Client: My target is a HEPN domain-containing protein from Bacillales, possibly just one domain of it: MSTDDEIRWRQIFDNYEKAFQELKKHKDTAFDSNLQKAGYIHYFEVALEFAERVMYAYLDAKGHSADTPRKAVKELSKLGIIQNPQTWFKAQNRRKLPLYIHKNDKLFDELIIDIDGTYLPELELFWETLNQVK

The starting design is this nanobody: EVQLVESGGGLVQAGGSLRLSCAASGFTFSDFPMYWYRQAPGKQRVVVASIMRSGFTLYSNSVKGRFTISRDNAKNTVYLQMNSLKPEDTAVYYCAREKSLFSTKLGHWGQGTQVTVSS

Backbone model:
Amino acid sequence: MSTDDEIRWRQIFDNYEKAFQELKKHKDTAFDSNLQKAGYIHYFEVALEFAERVMYAYLDAKGHSADTPRKAVKELSKLGIIQNPQTWFKAQNRRKLPLYIHKNDKLFDELIIDIDGTYLPELELFWETLNQVK
Amino acid sequence: EVQLVESGGGLVQAGGSLRLSCAASGFTFSDFPMYWYRQAPGKQRVVVASIMRSGFTLYSNSVKGRFTISRDNAKNTVYLQMNSLKPEDTAVYYCAREKSLFSTKLGHWGQGTQVTVSS
């Protein structure tokens, strides 16, 4: 296990932390427009992208591998880094919603509720857990 | 075969601007984060800027506010707009891609383009 691999996952974790904290700033906001809602959903997608990149870098540093986002979650659950893998599977599936569904306020509102109540708490737990082991 | 070809380097006065381009081929460009690195004489290669699949951008502290990374997925091209150039920005600039979709280790590099900033 190389020092370079340990440095790499910590660098990527720093980027995840920035994306997560930016998303967290806007938790429970009553958004006034679809543009604001789409912006918040974009912050969620960015945080999820960086979380998955941390998963790959962490697994590489620990001598493990994953060839899909779902497998990365499973491997980290086995390692005790992820406590609620089903929450991650649901978050990953919600990323498939087309960003151009701009006339469907209900879909945006439903996703924002789930981000605030379910996904963001899991993103925070992931951040806390990796801080303890970095 | 993955190919990354940088262009747009040159000699410029301090305070000036340059725009670098990196033409990519041999892979699904829109699936990958893209990076600009630079290597000053006698120094190691260091990251300058990155752009994620989502369009999210990251910059080193030394270039933040002066450089802008962007991508055009239709043209398979990543750009680096460099403003307010300083002599310490003098380096060979490299476009880079990660080894695979599931690794964050860099594995593909262009040949580089020289940027020289004179005082």

How does it sit on the target?

Consultant: The structures and binding outcomes here all come from computation, not measurement. Numbering runs sequentially along each chain, with no antibody scheme.

The nanobody covers a mostly helical surface around target Arg53. That arginine takes a hydrogen bond from binder Tyr35 and a salt bridge from binder Glu98, while binder Pro33, Met52 and Thr104 rest against it. The CDR2 loop hydrogen-bonds to target Glu49 and covers target Val46 and Phe50. CDR3 reaches target Asp5 and Arg8, and lays its Phe102 against target Tyr56 and a nearby loop.

Client: Determine whether binding rises after Thr104→Ile.

Consultant: No, predicted binding falls sharply. This CDR3 threonine nestles against target Ile12, Arg53 and Ala57, and its backbone hydrogen-bonds to target Arg8. With isoleucine, the nanobody has no reliable placement. The site may be too tight for the longer side chain.

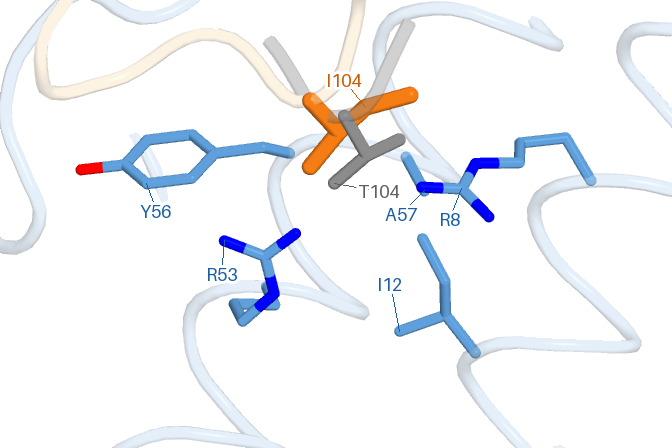
Binder Thr104→Ile, with the old side chain in gray, the new one in orange, and target Arg8, Ile12, Arg53, Tyr56 and Ala57 in blue. Here and below, any dashes link polar atoms that lie close in one sampled model; the text follows the consensus of the predictions, so the two can differ.

Client: Would Ser103→Arg make the binder better?

Consultant: Probably not; predicted binding looks unchanged. Ser103 in CDR3 only grazes target Asp60, whereas arginine lies against it and forms a salt bridge. The cost of desolvating and ordering a long, charged side chain may cancel that gain. Serine stays.

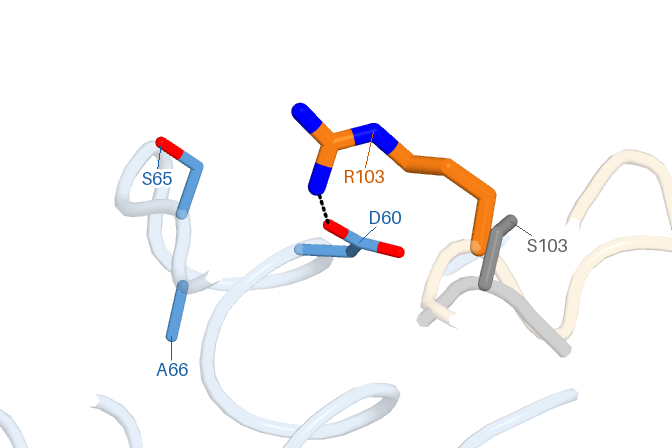
Binder Ser103→Arg beside target Asp60, Ser65 and Ala66.

Client: Does Thr104→Ser hurt binding?

Consultant: Yes, it is predicted to hurt. Serine keeps the hydroxyl but lacks threonine's methyl group, and this candidate has no dependable pose. The methyl probably helps fill the space by target Ile12, Arg53 and Ala57. Both a larger and a smaller residue fare worse, which suggests a close fit.

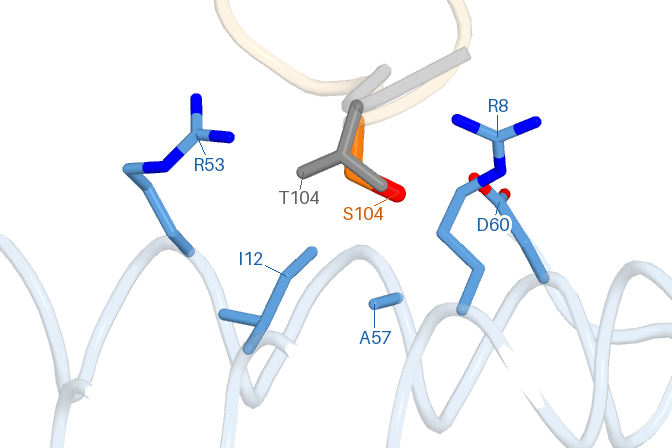
Binder Thr104→Ser among target Arg8, Ile12, Arg53, Ala57 and Asp60.

Client: Does Arg53→Tyr, on the binder, compromise binding relative to the best design so far?

Consultant: Yes, it severely compromises modelled binding. In the starting design, which still leads, this CDR2 arginine hydrogen-bonds through its backbone to target Glu49 and sits near the like charge of target Arg95. Tyrosine would remove that repulsion and could in principle keep the backbone bond, yet the candidate cannot be placed with confidence. The contacts don't explain the loss.

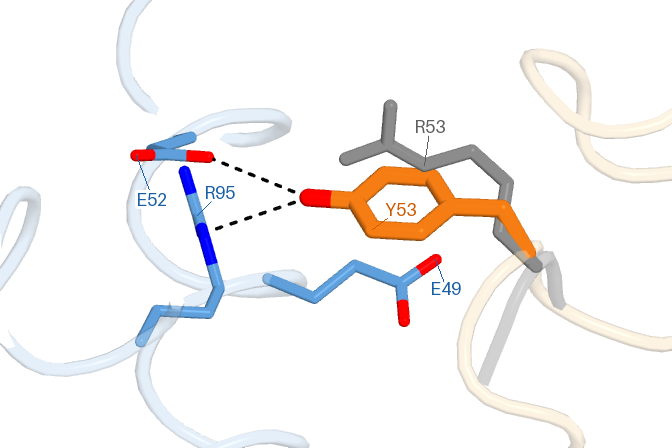
Binder Arg53→Tyr near target Glu49, Glu52 and Arg95.

Client: Tell me whether binding rises after Phe102→Leu.

Consultant: No, it is expected to fall a long way. The phenylalanine ring in CDR3 spans target Tyr56 and the target's loop residues Asp67 and Thr68. With leucine, no trustworthy pose emerges. Hydrophobicity alone seems insufficient, and the site probably needs a broad, flat ring.

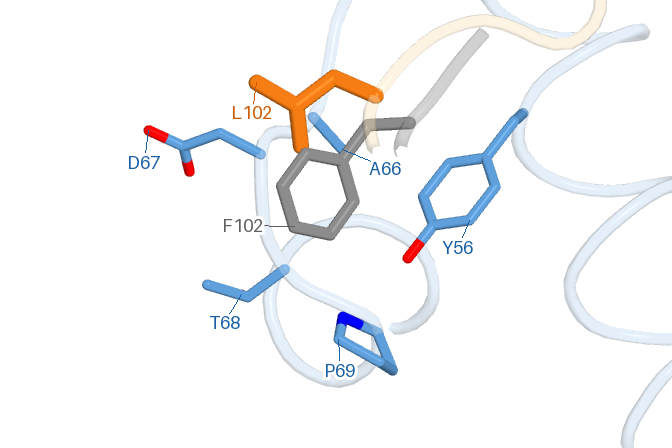
Binder Phe102→Leu, laid onto the earlier design's pose, with target Tyr56, Ala66, Asp67, Thr68 and Pro69.

Client: Would Leu101→Pro make the binder better?

Consultant: Probably, yes, and the predicted gain is large. Leucine and proline alike only brush target Tyr56, so direct contact doesn't account for it. Proline restricts the backbone and may hold CDR3 in a shape that presents the neighbouring Phe102 well. Elsewhere, binder Arg53 is no longer close to target Arg95, and binder Glu98 loses its salt bridge to target Arg8. This candidate becomes the best design so far, and Pro101 is carried forward.

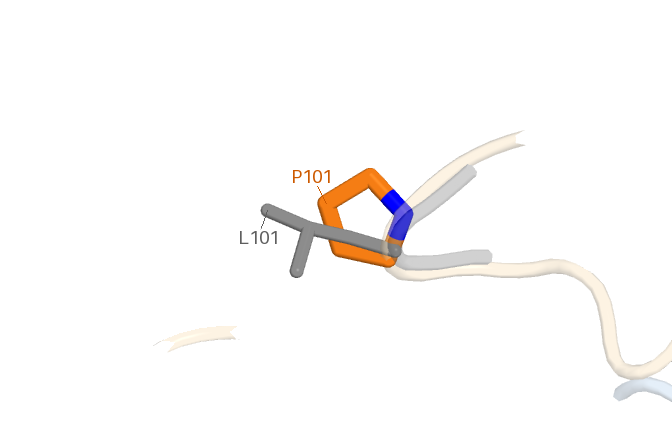
Binder Leu101→Pro, with no target residue near enough to be drawn.

Client: Does Glu98→Trp hurt binding?

Consultant: Yes, it hurts computed binding badly. Glu98 in CDR3 still pairs with target Arg53 at the centre of the interface. Tryptophan removes the negative charge and adds a bulky ring, leaving the pose uncertain. Either change could be responsible, and this mutation cannot separate them.

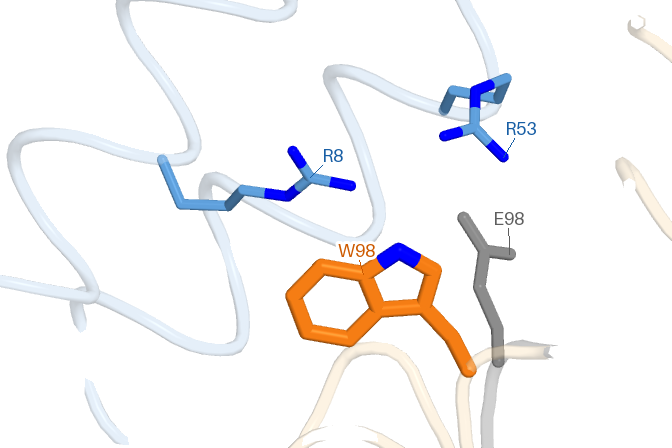
Binder Glu98→Trp, overlaid on the earlier design's pose, with target Arg8 and Arg53.

Client: Does Ser103→Gly compromise binding relative to the best design so far?

Consultant: No, it is predicted to match it. Serine's faint contact with target Asp60 gives way to equally faint ones with target Arg53 and Tyr56. Since arginine is also neutral here, this side chain probably contributes little. Serine is kept.

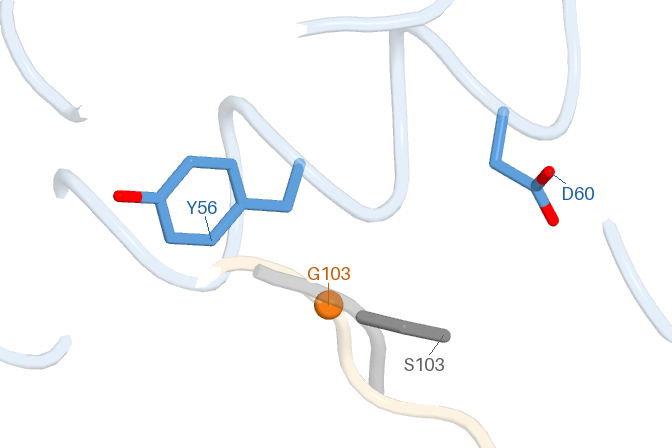
Binder Ser103→Gly next to target Tyr56 and Asp60.

Client: Determine whether binding rises after Pro33→Tyr.

Consultant: No, modelled binding drops steeply. In the best design so far, this CDR1 proline only just reaches target Arg53, and the tyrosine candidate has no convincing placement. A large ring may crowd the centre of the interface, or the loop may depend on proline for its shape. A light contact doesn't always mean a position is free to change.

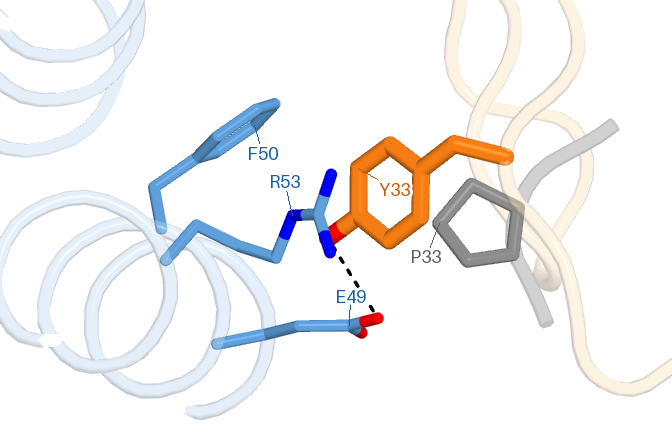
Binder Pro33→Tyr with target Glu49, Phe50 and Arg53.

Client: Would Leu106→Ile make the binder better?

Consultant: Probably, yes; predicted binding improves. Leu106 in CDR3 skims target Arg8, while isoleucine makes no lasting contact with the target, so the contacts offer no explanation. Branching nearer the backbone might steady the loop. Ile106 joins Pro101 in the best design so far.

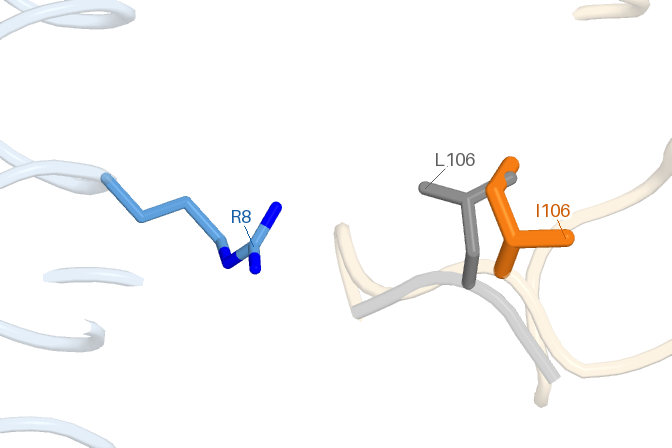
Binder Leu106→Ile with target Arg8.

Client: Does Phe56→Tyr hurt the nanobody's binding?

Consultant: No, it is predicted to help. Either ring at this CDR2 position lies against target Val46 and Phe50, so the hydrophobic patch stays covered. No new hydrogen bond to the target appears. The hydroxyl may suit a partly exposed edge, though that is an inference. Binder Tyr56 is carried forward too.

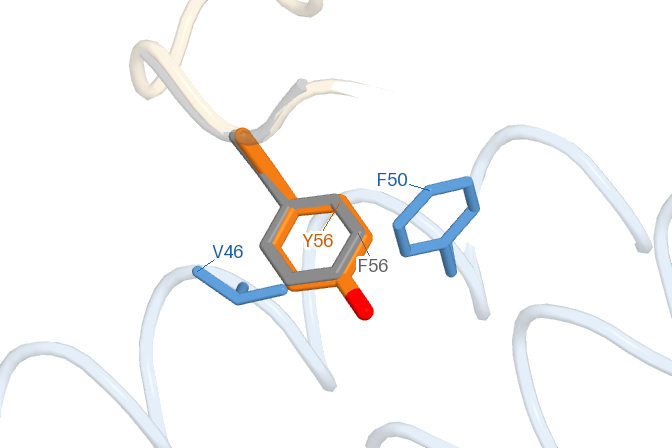
Binder Phe56→Tyr beside target Val46 and Phe50.

Client: Does Phe102→Tyr compromise binding relative to the best design so far?

Consultant: No, the two match in computed binding. Both rings rest on target Tyr56, Asp67, Thr68 and Pro69. Unlike leucine, tyrosine preserves the aromatic face, and its hydroxyl seems to make little difference. Phenylalanine stays.

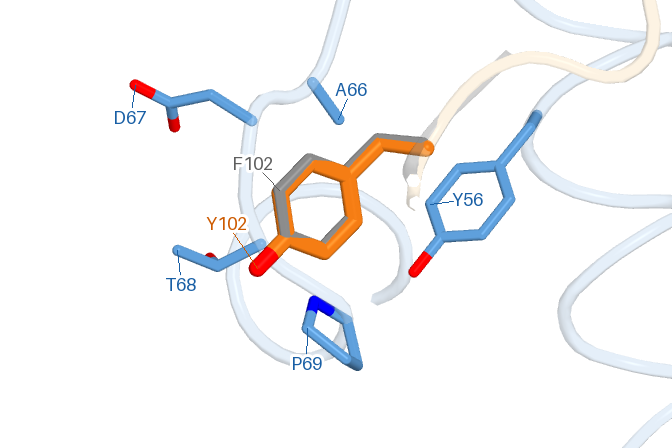
Binder Phe102→Tyr with target Tyr56 and the target loop from Ala66 to Pro69.

Client: Tell me whether binding rises after Ser54→Arg.

Consultant: No, predicted binding falls heavily. Ser54 in CDR2 holds target Glu49 through both backbone and side-chain hydrogen bonds. Arginine loses these and brings its positive charge near target Arg95. Binder Met52 and Arg53 also let go of target Glu49, and binder Phe102 loses target Pro69. Binder Glu98 and Thr104 regain bonds to target Arg8, and Thr104 again meets target Ala57, but these don't compensate. A small hydrogen-bond donor seems to suit this glutamate better than a long side chain of opposite charge.

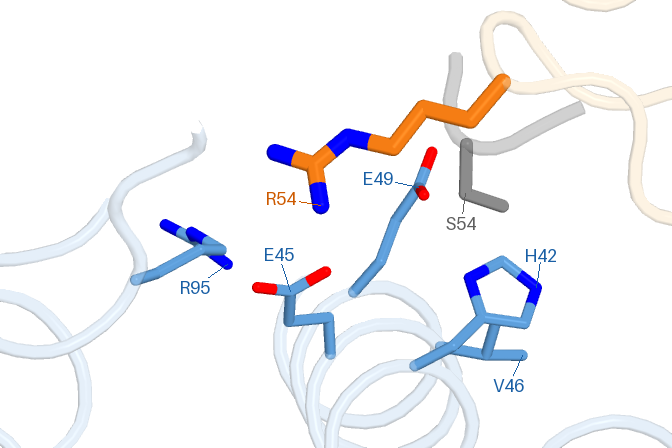
Binder Ser54→Arg among target His42, Glu45, Val46, Glu49 and Arg95.

Client: Would Phe102→Trp make the binder better?

Consultant: Probably not; it looks unchanged in the prediction. Tryptophan covers the same target residues as phenylalanine: Tyr56, Asp67, Thr68 and Pro69. The site appears to accept a larger aromatic ring without rewarding it, so Phe102 remains.

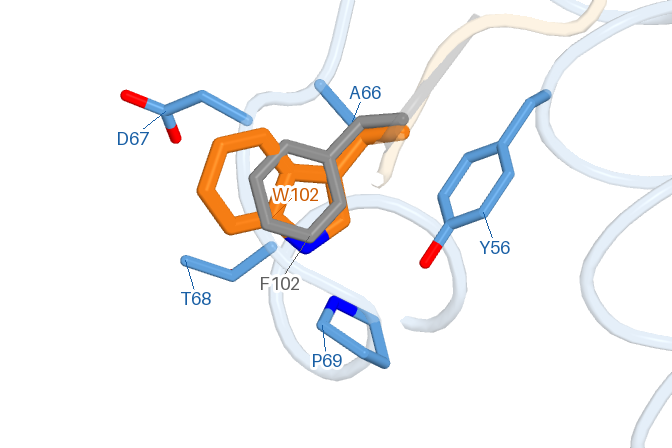
Binder Phe102→Trp beside target Tyr56, Ala66, Asp67, Thr68 and Pro69.

Client: Does Thr104→Val hurt binding?

Consultant: No, modelled binding is essentially unchanged. Threonine now sits against target Ile12 and Arg53. Valine keeps both, adding contact with target Ala57 and a backbone hydrogen bond to target Arg8. Meanwhile, binder Lys105 loses its salt bridge to target Asp60, along with its packing and like-charge approach to target Arg8.

Valine has nearly the same shape as threonine, so shape probably matters more than the hydroxyl. That fits the losses with isoleucine and serine, although those mutations are made on the starting design. Threonine is retained.

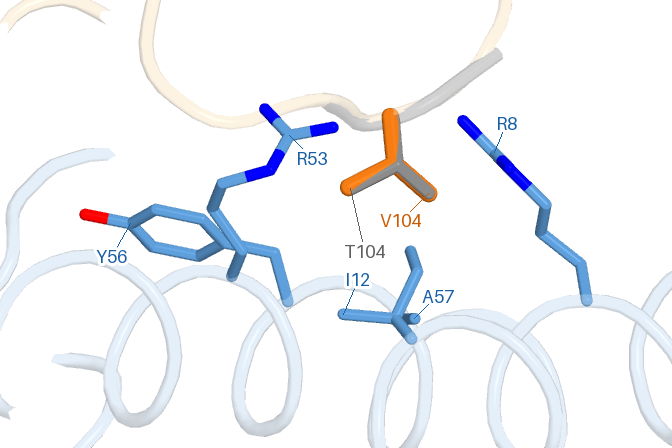
Binder Thr104→Val among target Arg8, Ile12, Arg53, Tyr56 and Ala57.

Client: Which design ranks best overall?

Consultant: The one carrying Phe56→Tyr + Leu101→Pro + Leu106→Ile. It is predicted to bind far better than the starting design, with a confidently modelled interface, and Leu101→Pro gives the largest step. Its sequence is: EVQLVESGGGLVQAGGSLRLSCAASGFTFSDFPMYWYRQAPGKQRVVVASIMRSGYTLYSNSVKGRFTISRDNAKNTVYLQMNSLKPEDTAVYYCAREKSPFSTKIGHWGQGTQVTVSS

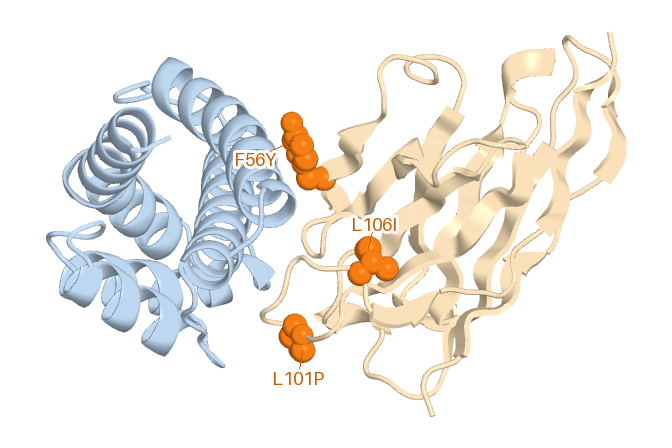
The whole final complex, with the target in pale blue, the binder in pale orange, and binder Tyr56, Pro101 and Ile106 as orange spheres.

Client: What does this target want from a binder?

Consultant: The predictions favor surrounding target Arg53 with an acid at binder position 98, a hydrogen-bonding tyrosine at 35, methionine at 52, and a small branched residue, threonine or valine, at 104. In CDR2, they favor a serine at 54 to hold target Glu49, and tyrosine at 56 over target Val46 and Phe50, with binder Leu58 alongside. Binder position 102 does best with an aromatic ring against target Tyr56 and the nearby loop, while binder Lys105 pairs with target Asp5 and Asp60.

They also favor binder Pro101 and Ile106, which hardly meet the target and may shape CDR3, whereas position 103 is tolerant. The binder changes they weigh against are bulky rings at 33 or 98, tyrosine at 53, arginine at 54, leucine at 102, and a side chain either larger or smaller than threonine or valine at 104.